# Side-chain swaps in a nanobody directed at a recombinase family protein

The most distinctive residue of the site was a glycine, lying in a loop just beyond a helix rich in charged side chains. With no side chain of its own, it left the backbone open to an approaching binder. The target was a recombinase family protein from Hyphomicrobiales, possibly a single domain of it, and the binder was a 116-residue nanobody.

Target sequence: MACVGYARISAIGQSLEVQRDRLQREGIDKLFEEKRSGVDANRPALKQCLDYLREGDMLMVSRIDRLARSAEDLLRIVRELEAKQATLKVPDQFIDTRDAAGKAFL

Starting nanobody: QVQLVESGGGLVRTGGSLRLSCAASGSDLSDYYRKWYRQAPGLQREWIATIRPDGKVYYASSVEGRFTGSRENEETVYLYLNNLEPEDTAVYYCEVKNRRTFRSYWGQGTQVTVSS

In silico complex, binder last:
């Protein structure tokens, strides 16, 4: 099982340093970062991150709005994770799709 | 159940060094993260370092370069505190966190006091 972090720069959000510290605190195996401000339609680091994940792996983000911009976007990503038998965790927002309660919440 | 004990705290002068130890006992500790935190009076607990099962160490930006974490074996980890300053005065805690279930166990802490 690998724990894989994803971070995304935002004009008005947390710095990448803050996100990196938060994810490294959880002892992640690997970190993917979107380093380009204001250009995120493609999100190449997210594509690489999702391609990297294998069965039993966990995706971790510091905040859900770093991963998804809308409920539709989130559902699409969660479905892709489920198809790979991978899970999503957002520690500070108490989201964990390994947990039946966390899964039902989403 | 996991039990753990921090040790190695004490009184040191500015610029001094200490080695903190965290000894844990329990079954199957090979799959646990080992973490160091500290808490100064009146402040929130601050994350310092995470030692992965494979020995890789992540550090909080505030202590990188001065503190070094290491894993001795499955039971024991260290935190080397160098170039200590009065602001490093705190109770230092060890956490043992299950990598799969995320369940945590904490020690009682060890006091580090840095005098000017």
């Amino acid at each position: 099982m690998a724990c894989v972090g994803y971070a995304r720069i935002s004009a008005i959000g947390q710095s990448l340093e803050v996100q990196r510290d938060r994810l490294q605190r959880e002892g992640i195996d690997k970190l993917f970062e979107e380093k380009r401000s204001g250009v995120d339609a493609n999100r190449p680091a997210l594509k690489q991150c999702l391609d990297y994940l294998r069965e039993g792996d966990m995706l971790m983000v510091s905040r859900i709005d770093r991963l998804a911009r809308s409920a539709e976007d989130l559902l699409r990503i969660v479905r892709e994770l489920e198809a790979k038998q991978a899970t999503l965790k957002v520690p500070d927002q108490f989201i964990d799709t390994r947990d039946a309660a966390g899964k039902a919440f989403l | 159940q996991v039990q753990l004990v921090e040790s190695g705290g004490g009184l040191v002068r500015t610029g001094g060094s200490l080695r903190l130890s965290c000894a844990a006992s329990g079954s199957d500790l090979s799959d646990y993260y080992r973490k160091w935190y500290r808490q100064a009076p009146g402040l929130q607990r601050e994350w310092i370092a995470t030692i992965r099962p494979d020995g890789k160490v992540y550090y909080a930006s505030s202590v990188e370069g001065r503190f070094t974490g290491s894993r001795e074996n499955e039971e024991t980890v260290y935190l080397y505190l160098n170039n200590l300053e009065p602001e490093d005065t705190a109770v230092y805690y060890c956490e043992v966190k299950n990598r799969r279930t995320f369940r945590s166990y904490w020690g009682q802490g060890t006091q580090v006091t840095v005098s000017s």

All structures and outcomes described here came from computational prediction and assessment of the interface, not from measurement. Residues are numbered sequentially along each chain, without an antibody numbering scheme.

On the target, the helix supplied Glu17, Asp21, Gln24, Arg25 and Glu26, and the loop continued through Gly27, Ile28 and Asp29. Met58, Met60 and Lys89 lay on strands, and Met1 and Arg98 in other loops. Each trial altered the parent sequence, meaning the best design up to that point, and was compared with it.

1. Y58H, in CDR2, was predicted to bind worse. The binder's Tyr58 had packed against the target's Gln24, Gly27 and Ile28 and formed a hydrogen bond to the Ile28 backbone. The histidine variant could not be placed reliably, perhaps because its smaller, more polar ring covered this patch less well.

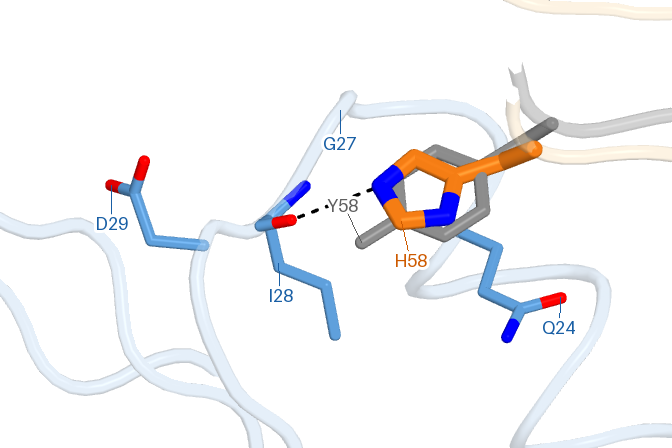
Y58H near the target's Gln24, Gly27 and Ile28, with the old side chain in gray, the new one in orange and target residues in blue. In every panel, a dashed line is a polar contact in that particular model; the discussion ignores those that don't recur across predictions.

2. T50E in CDR2 and R100E in CDR3 together gave a much lower predicted affinity. The binder's Thr50 had hydrogen-bonded to the backbone of the target's Arg25, and its Arg100 had made a backbone hydrogen bond to the target's Arg98. No dependable pose emerged. Added negative charge may have suited this largely acidic site poorly, but the two swaps could not be separated here.

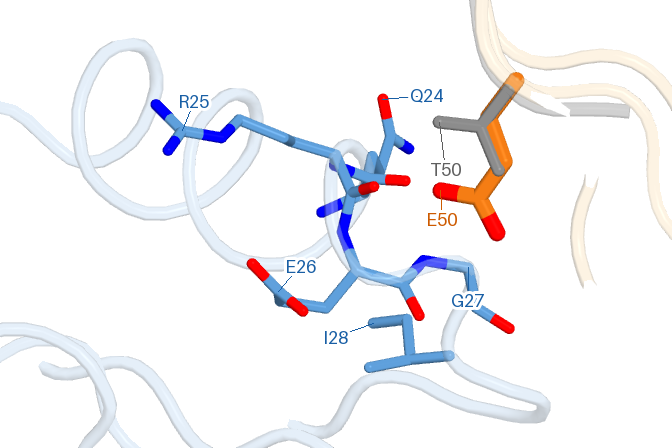
T50E, laid onto the parent's pose, beside target residues Gln24 to Ile28.

3. R99M, in CDR3, was expected to be a far weaker binder. Arg99 had only grazed the target's Met1, yet the variant's placement became uncertain. So slight a contact did not explain the result, although the loss of a positive charge may have contributed.

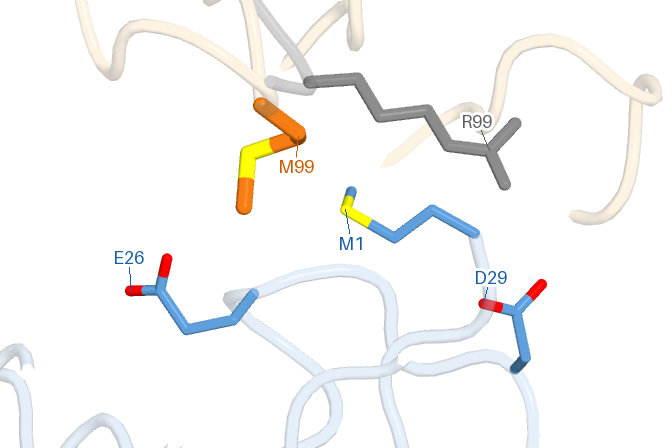
R99M, overlaid on the parent's pose, with the target's Met1, Glu26 and Asp29.

4. With Y59H, in CDR2, predicted affinity was higher, and this design became the parent sequence. Tyr59 had made no lasting contact, while the histidine just brushed the target's Asp21 and Gln24. The binder's Ser61 also lost its hydrogen bond to Glu17, so the contacts offered no clear reason for the gain.

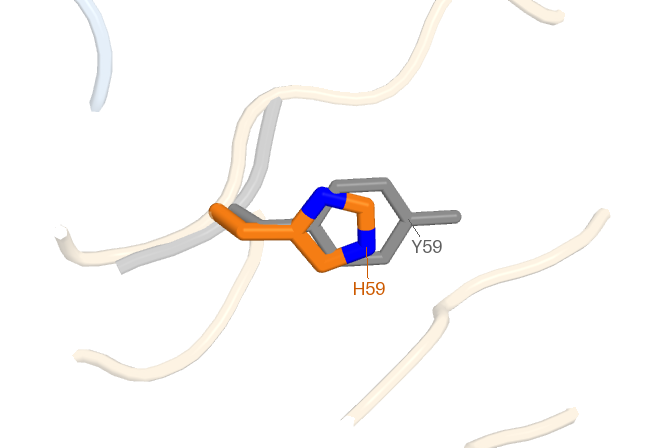
Y59H, with no target residue close enough to be drawn.

5. Combining T50E and Y58N in CDR2 produced a design predicted to bind much worse. The swaps replaced the threonine bonded to the target's Arg25 backbone and the ring lying across Gln24, Gly27 and Ile28. The complex could not be modelled with confidence, and either swap might have been responsible.

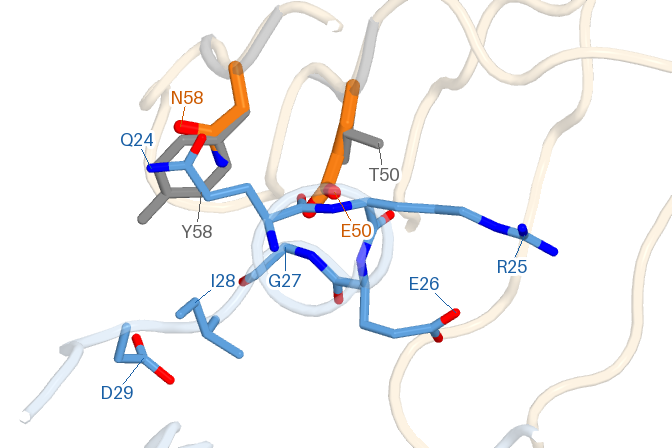
Y58N and T50E, placed on the parent's pose, along target residues Gln24 to Asp29.

6. L29F in CDR1, together with the reversion H59Y, lowered predicted affinity sharply. The binder's Leu29 had no steady contact, and His59 had only skimmed the target's Asp21 and Gln24. No reliable pose was found. Undoing the gain of trial 4 may have played a part, but these sparse contacts did not account for so large a fall.

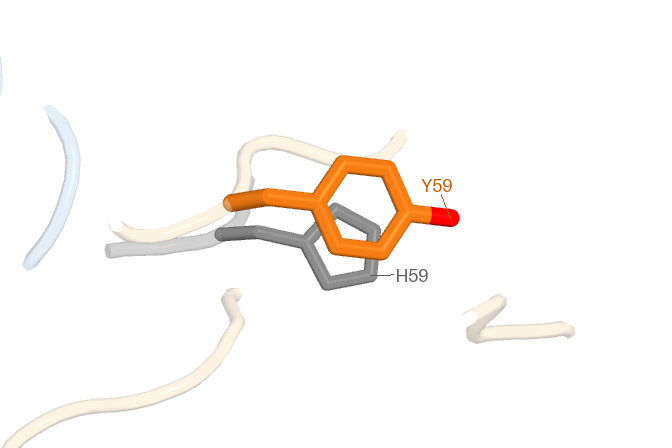
H59Y, with no target residue near enough to appear.

7. Y33A in CDR1 and K97F in CDR3 made for a much weaker expected binder. In this parent, Tyr33 rested on the target's Gly27 and Lys97 lightly touched Glu26. The variant had no convincing pose. Alanine was probably too short to cover the glycine, and phenylalanine offered no charge to the glutamate, though their separate effects were unknown.

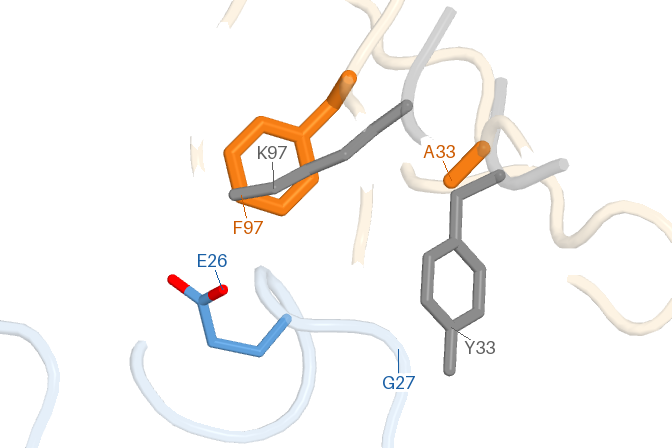
K97F and Y33A with the target's Glu26 and Gly27.

8. The design carrying Y58W was predicted to bind worse. Tryptophan kept the packing on the target's Gln24 and Ile28 and the hydrogen bond to the Ile28 backbone, but lost contact with Gly27. The binder's Phe102 gained packing on Met60 without offsetting the decline. The larger ring may have been unable to settle against the glycine.

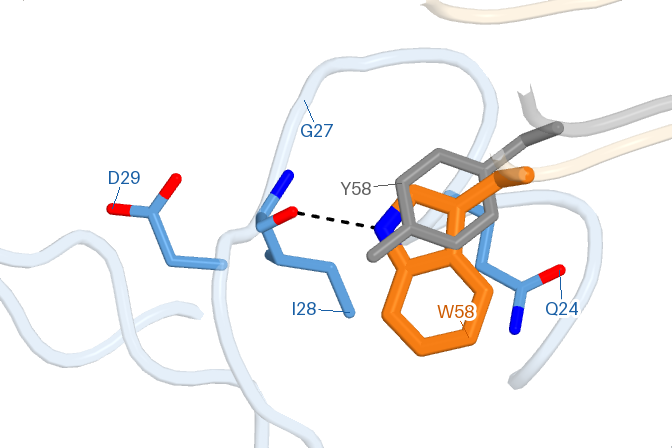
Y58W beside the target's Gln24, Gly27, Ile28 and Asp29.

9. Predicted affinity was also lower for Y58M. Methionine still packed on the target's Gln24 and Gly27 but lost both interactions with Ile28, while the binder's Ser61 regained its hydrogen bond to Glu17. A flexible chain was plausibly a poorer cover for this stretch than a flat, rigid ring.

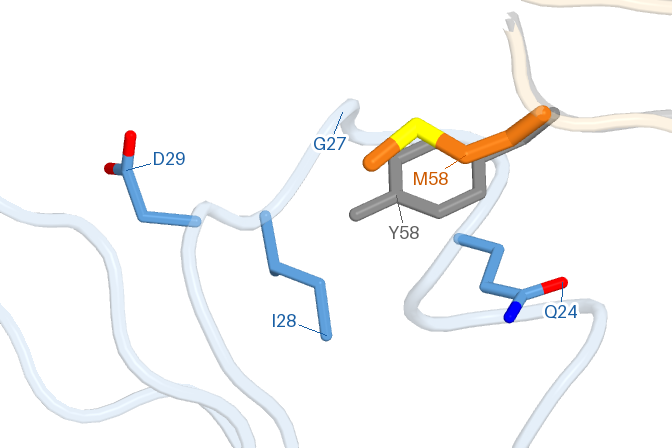
Y58M near the target's Gln24, Gly27, Ile28 and Asp29.

10. R99V was predicted to bind far worse. In the model of this parent, Arg99 formed a hydrogen bond to the backbone of the target's Met1 and a salt bridge with Asp29. A valine side chain could supply neither, and the pose became uncertain. Together with trial 3, this suggested a need for arginine's charge or hydrogen-bonding capacity.

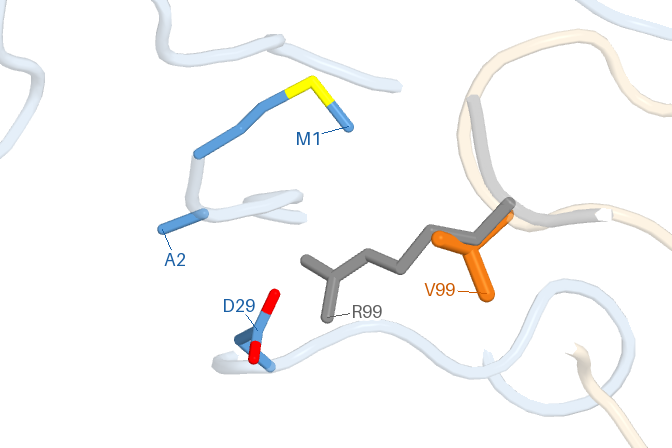
R99V, laid onto the parent's pose, with the target's Met1, Ala2 and Asp29.

11. Y33H, in CDR1, was expected to be a stronger binder and was carried forward. Tyrosine had only packed on the target's Gly27 in this parent. Histidine preserved that packing and added hydrogen bonds to the backbone of both Glu26 and Gly27. Its compact ring seemed to bring polar atoms to the right distance from the exposed main chain.

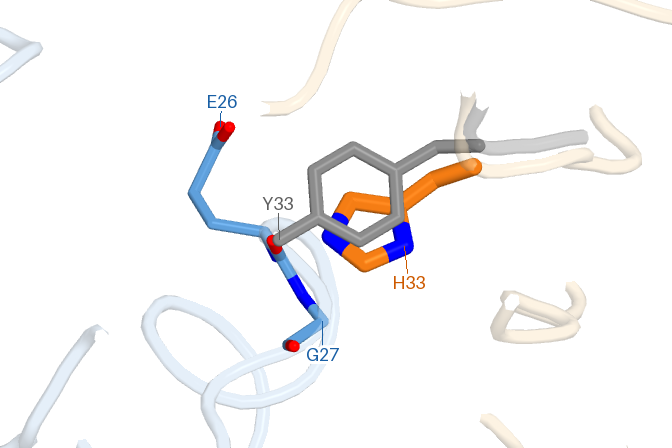
Y33H with the target's Glu26 and Gly27.

12. R100K and F102T, both in CDR3, led to a large drop in predicted affinity. Arg100 had packed on the target's Met1 and made its backbone hydrogen bond to Arg98, while Phe102 had lain against Met58, Met60 and Lys89. The variant lacked a trustworthy pose. A small polar threonine would cover the two methionines poorly, but neither swap was tested alone.

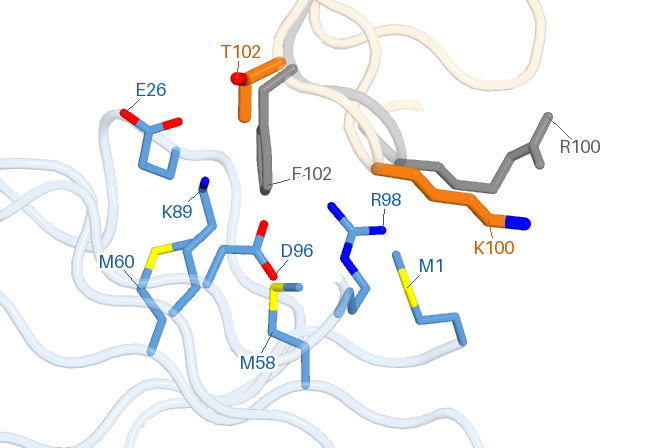
F102T and R100K, overlaid on the parent's pose, with target residues including Met1, Met58, Met60, Lys89 and Arg98.

13. L29F and K35G, both in CDR1, were together predicted to bind better, and the pair entered the parent sequence. The binder's position 29 made no steady contact before or after. Lys35 had formed a salt bridge with the target's Glu26 and a hydrogen bond to the Arg25 backbone, but had also held its positive charge close to that arginine. Glycine gave up these interactions, and the binder's Tyr37 and Thr50 now packed on Arg25. Relief of repulsion and crowding was a plausible explanation, although a contribution from Phe29 could not be excluded.

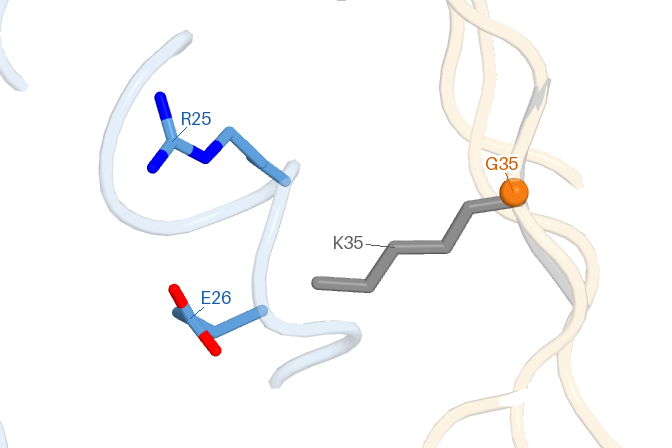
K35G beside the target's Arg25 and Glu26.

14. Y58D yielded a far weaker expected binder. Of the tyrosine's contacts, aspartate kept only the packing on the target's Gln24. The binder's Arg52 lost its packing and salt bridge with Asp29, and Thr50 no longer packed on Arg25, although Phe102 gained contact with Arg98. A short, acidic side chain near the target's Asp29 apparently unsettled its CDR2 neighbours as well.

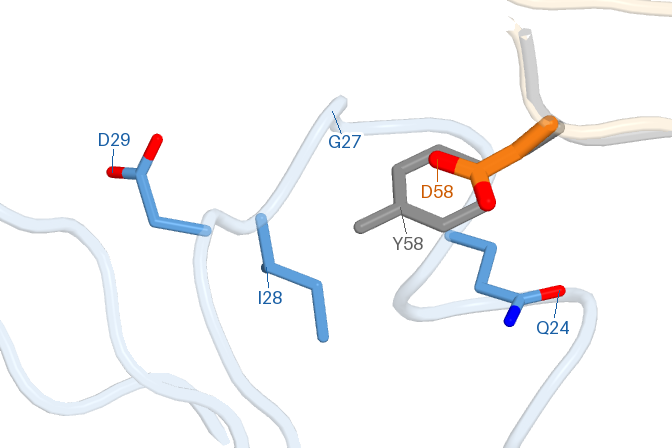
Y58D with the target's Gln24, Gly27, Ile28 and Asp29.

15. Y58F left predicted affinity essentially unchanged, and the parent was retained. Phenylalanine packed on the target's Gln24 and Gly27 but lost the packing and hydrogen bond at Ile28. Methionine had made the same contacts in an earlier parent and fared worse, which suggested that the six-membered aromatic ring mattered more than the tyrosine hydroxyl.

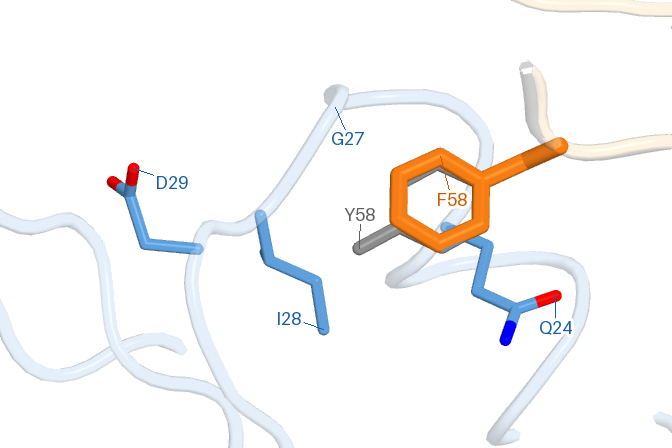
Y58F next to the target's Gln24, Gly27, Ile28 and Asp29.

16. On its own, Y58N was predicted to bind much worse. Asparagine packed on the target's Gln24 and hydrogen-bonded to its side chain and backbone, but no longer reached Gly27 or Ile28. The binder's Arg52 lost its bond to the Gly27 backbone and its packing on Asp29, and Thr50 lost its packing on Arg25. The new hydrogen bonds, including one from Ser61 to Glu17, seemed a poor substitute for the ring.

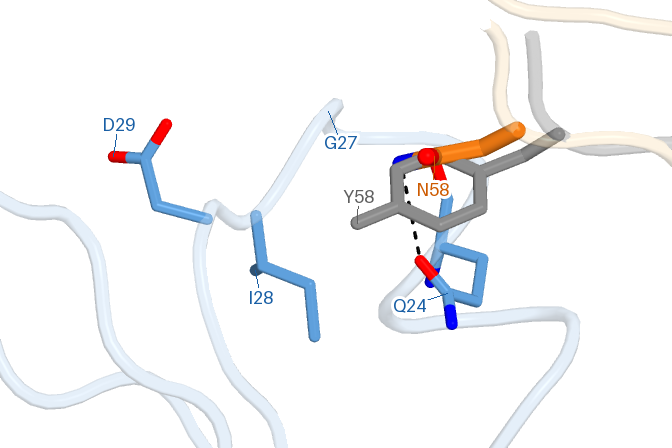
Y58N alongside the target's Gln24, Gly27, Ile28 and Asp29.

17. R100E alone was predicted to bind about as well as the parent, which was kept. The hydrogen bond to the target's Arg98 survived the charge reversal, presumably because it used the binder's backbone. This cast suspicion on T50E in trial 2 and F102T in trial 12, though those trials had different parents.

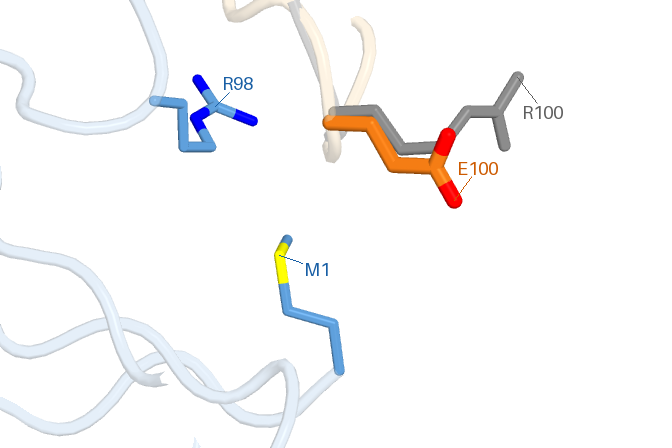
R100E with the target's Met1 and Arg98.

The best design was that of trial 13, carrying L29F, Y33H, K35G and Y59H. It was predicted to bind far better than the starting nanobody, and its interface was modelled with confidence.

Final nanobody: QVQLVESGGGLVRTGGSLRLSCAASGSDFSDYHRGWYRQAPGLQREWIATIRPDGKVYHASSVEGRFTGSRENEETVYLYLNNLEPEDTAVYYCEVKNRRTFRSYWGQGTQVTVSS

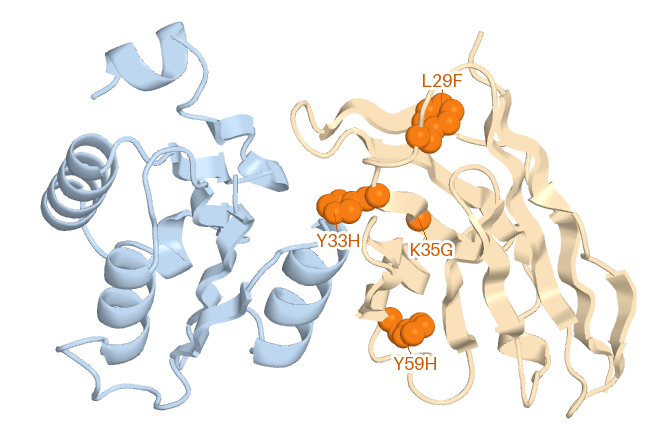
The whole final complex, with the target in pale blue, the binder in pale orange and the side chains that differ from the start as orange spheres.

Overall, the predictions favored a binder that covered the target's Gln24 to Asp29 with rings and hydrogen-bonded to its backbone. Binder position 58 did best with tyrosine or phenylalanine, and position 33 with histidine. Around the target's Arg25, the preferred arrangement was packing by Tyr37, Trp47 and Thr50, with glycine at 35, a swap tested only alongside Phe29. Arg52 and Lys97 supplied positive partners for the target's Asp29 and Glu26, Ser61 bonded to Asp21, and Phe102 covered the methionine patch. His59 and Arg99 were also favored despite light or variable contacts, whereas position 100 tolerated a reversed charge.

The predictions argued against small polar, acidic, flexible or oversized side chains at 58, and against hydrophobic replacements for Arg99. Less firmly, since the evidence came from paired swaps, they disfavored glutamate at 50, threonine at 102, alanine at 33 combined with phenylalanine at 97, and a lysine close to the target's Arg25.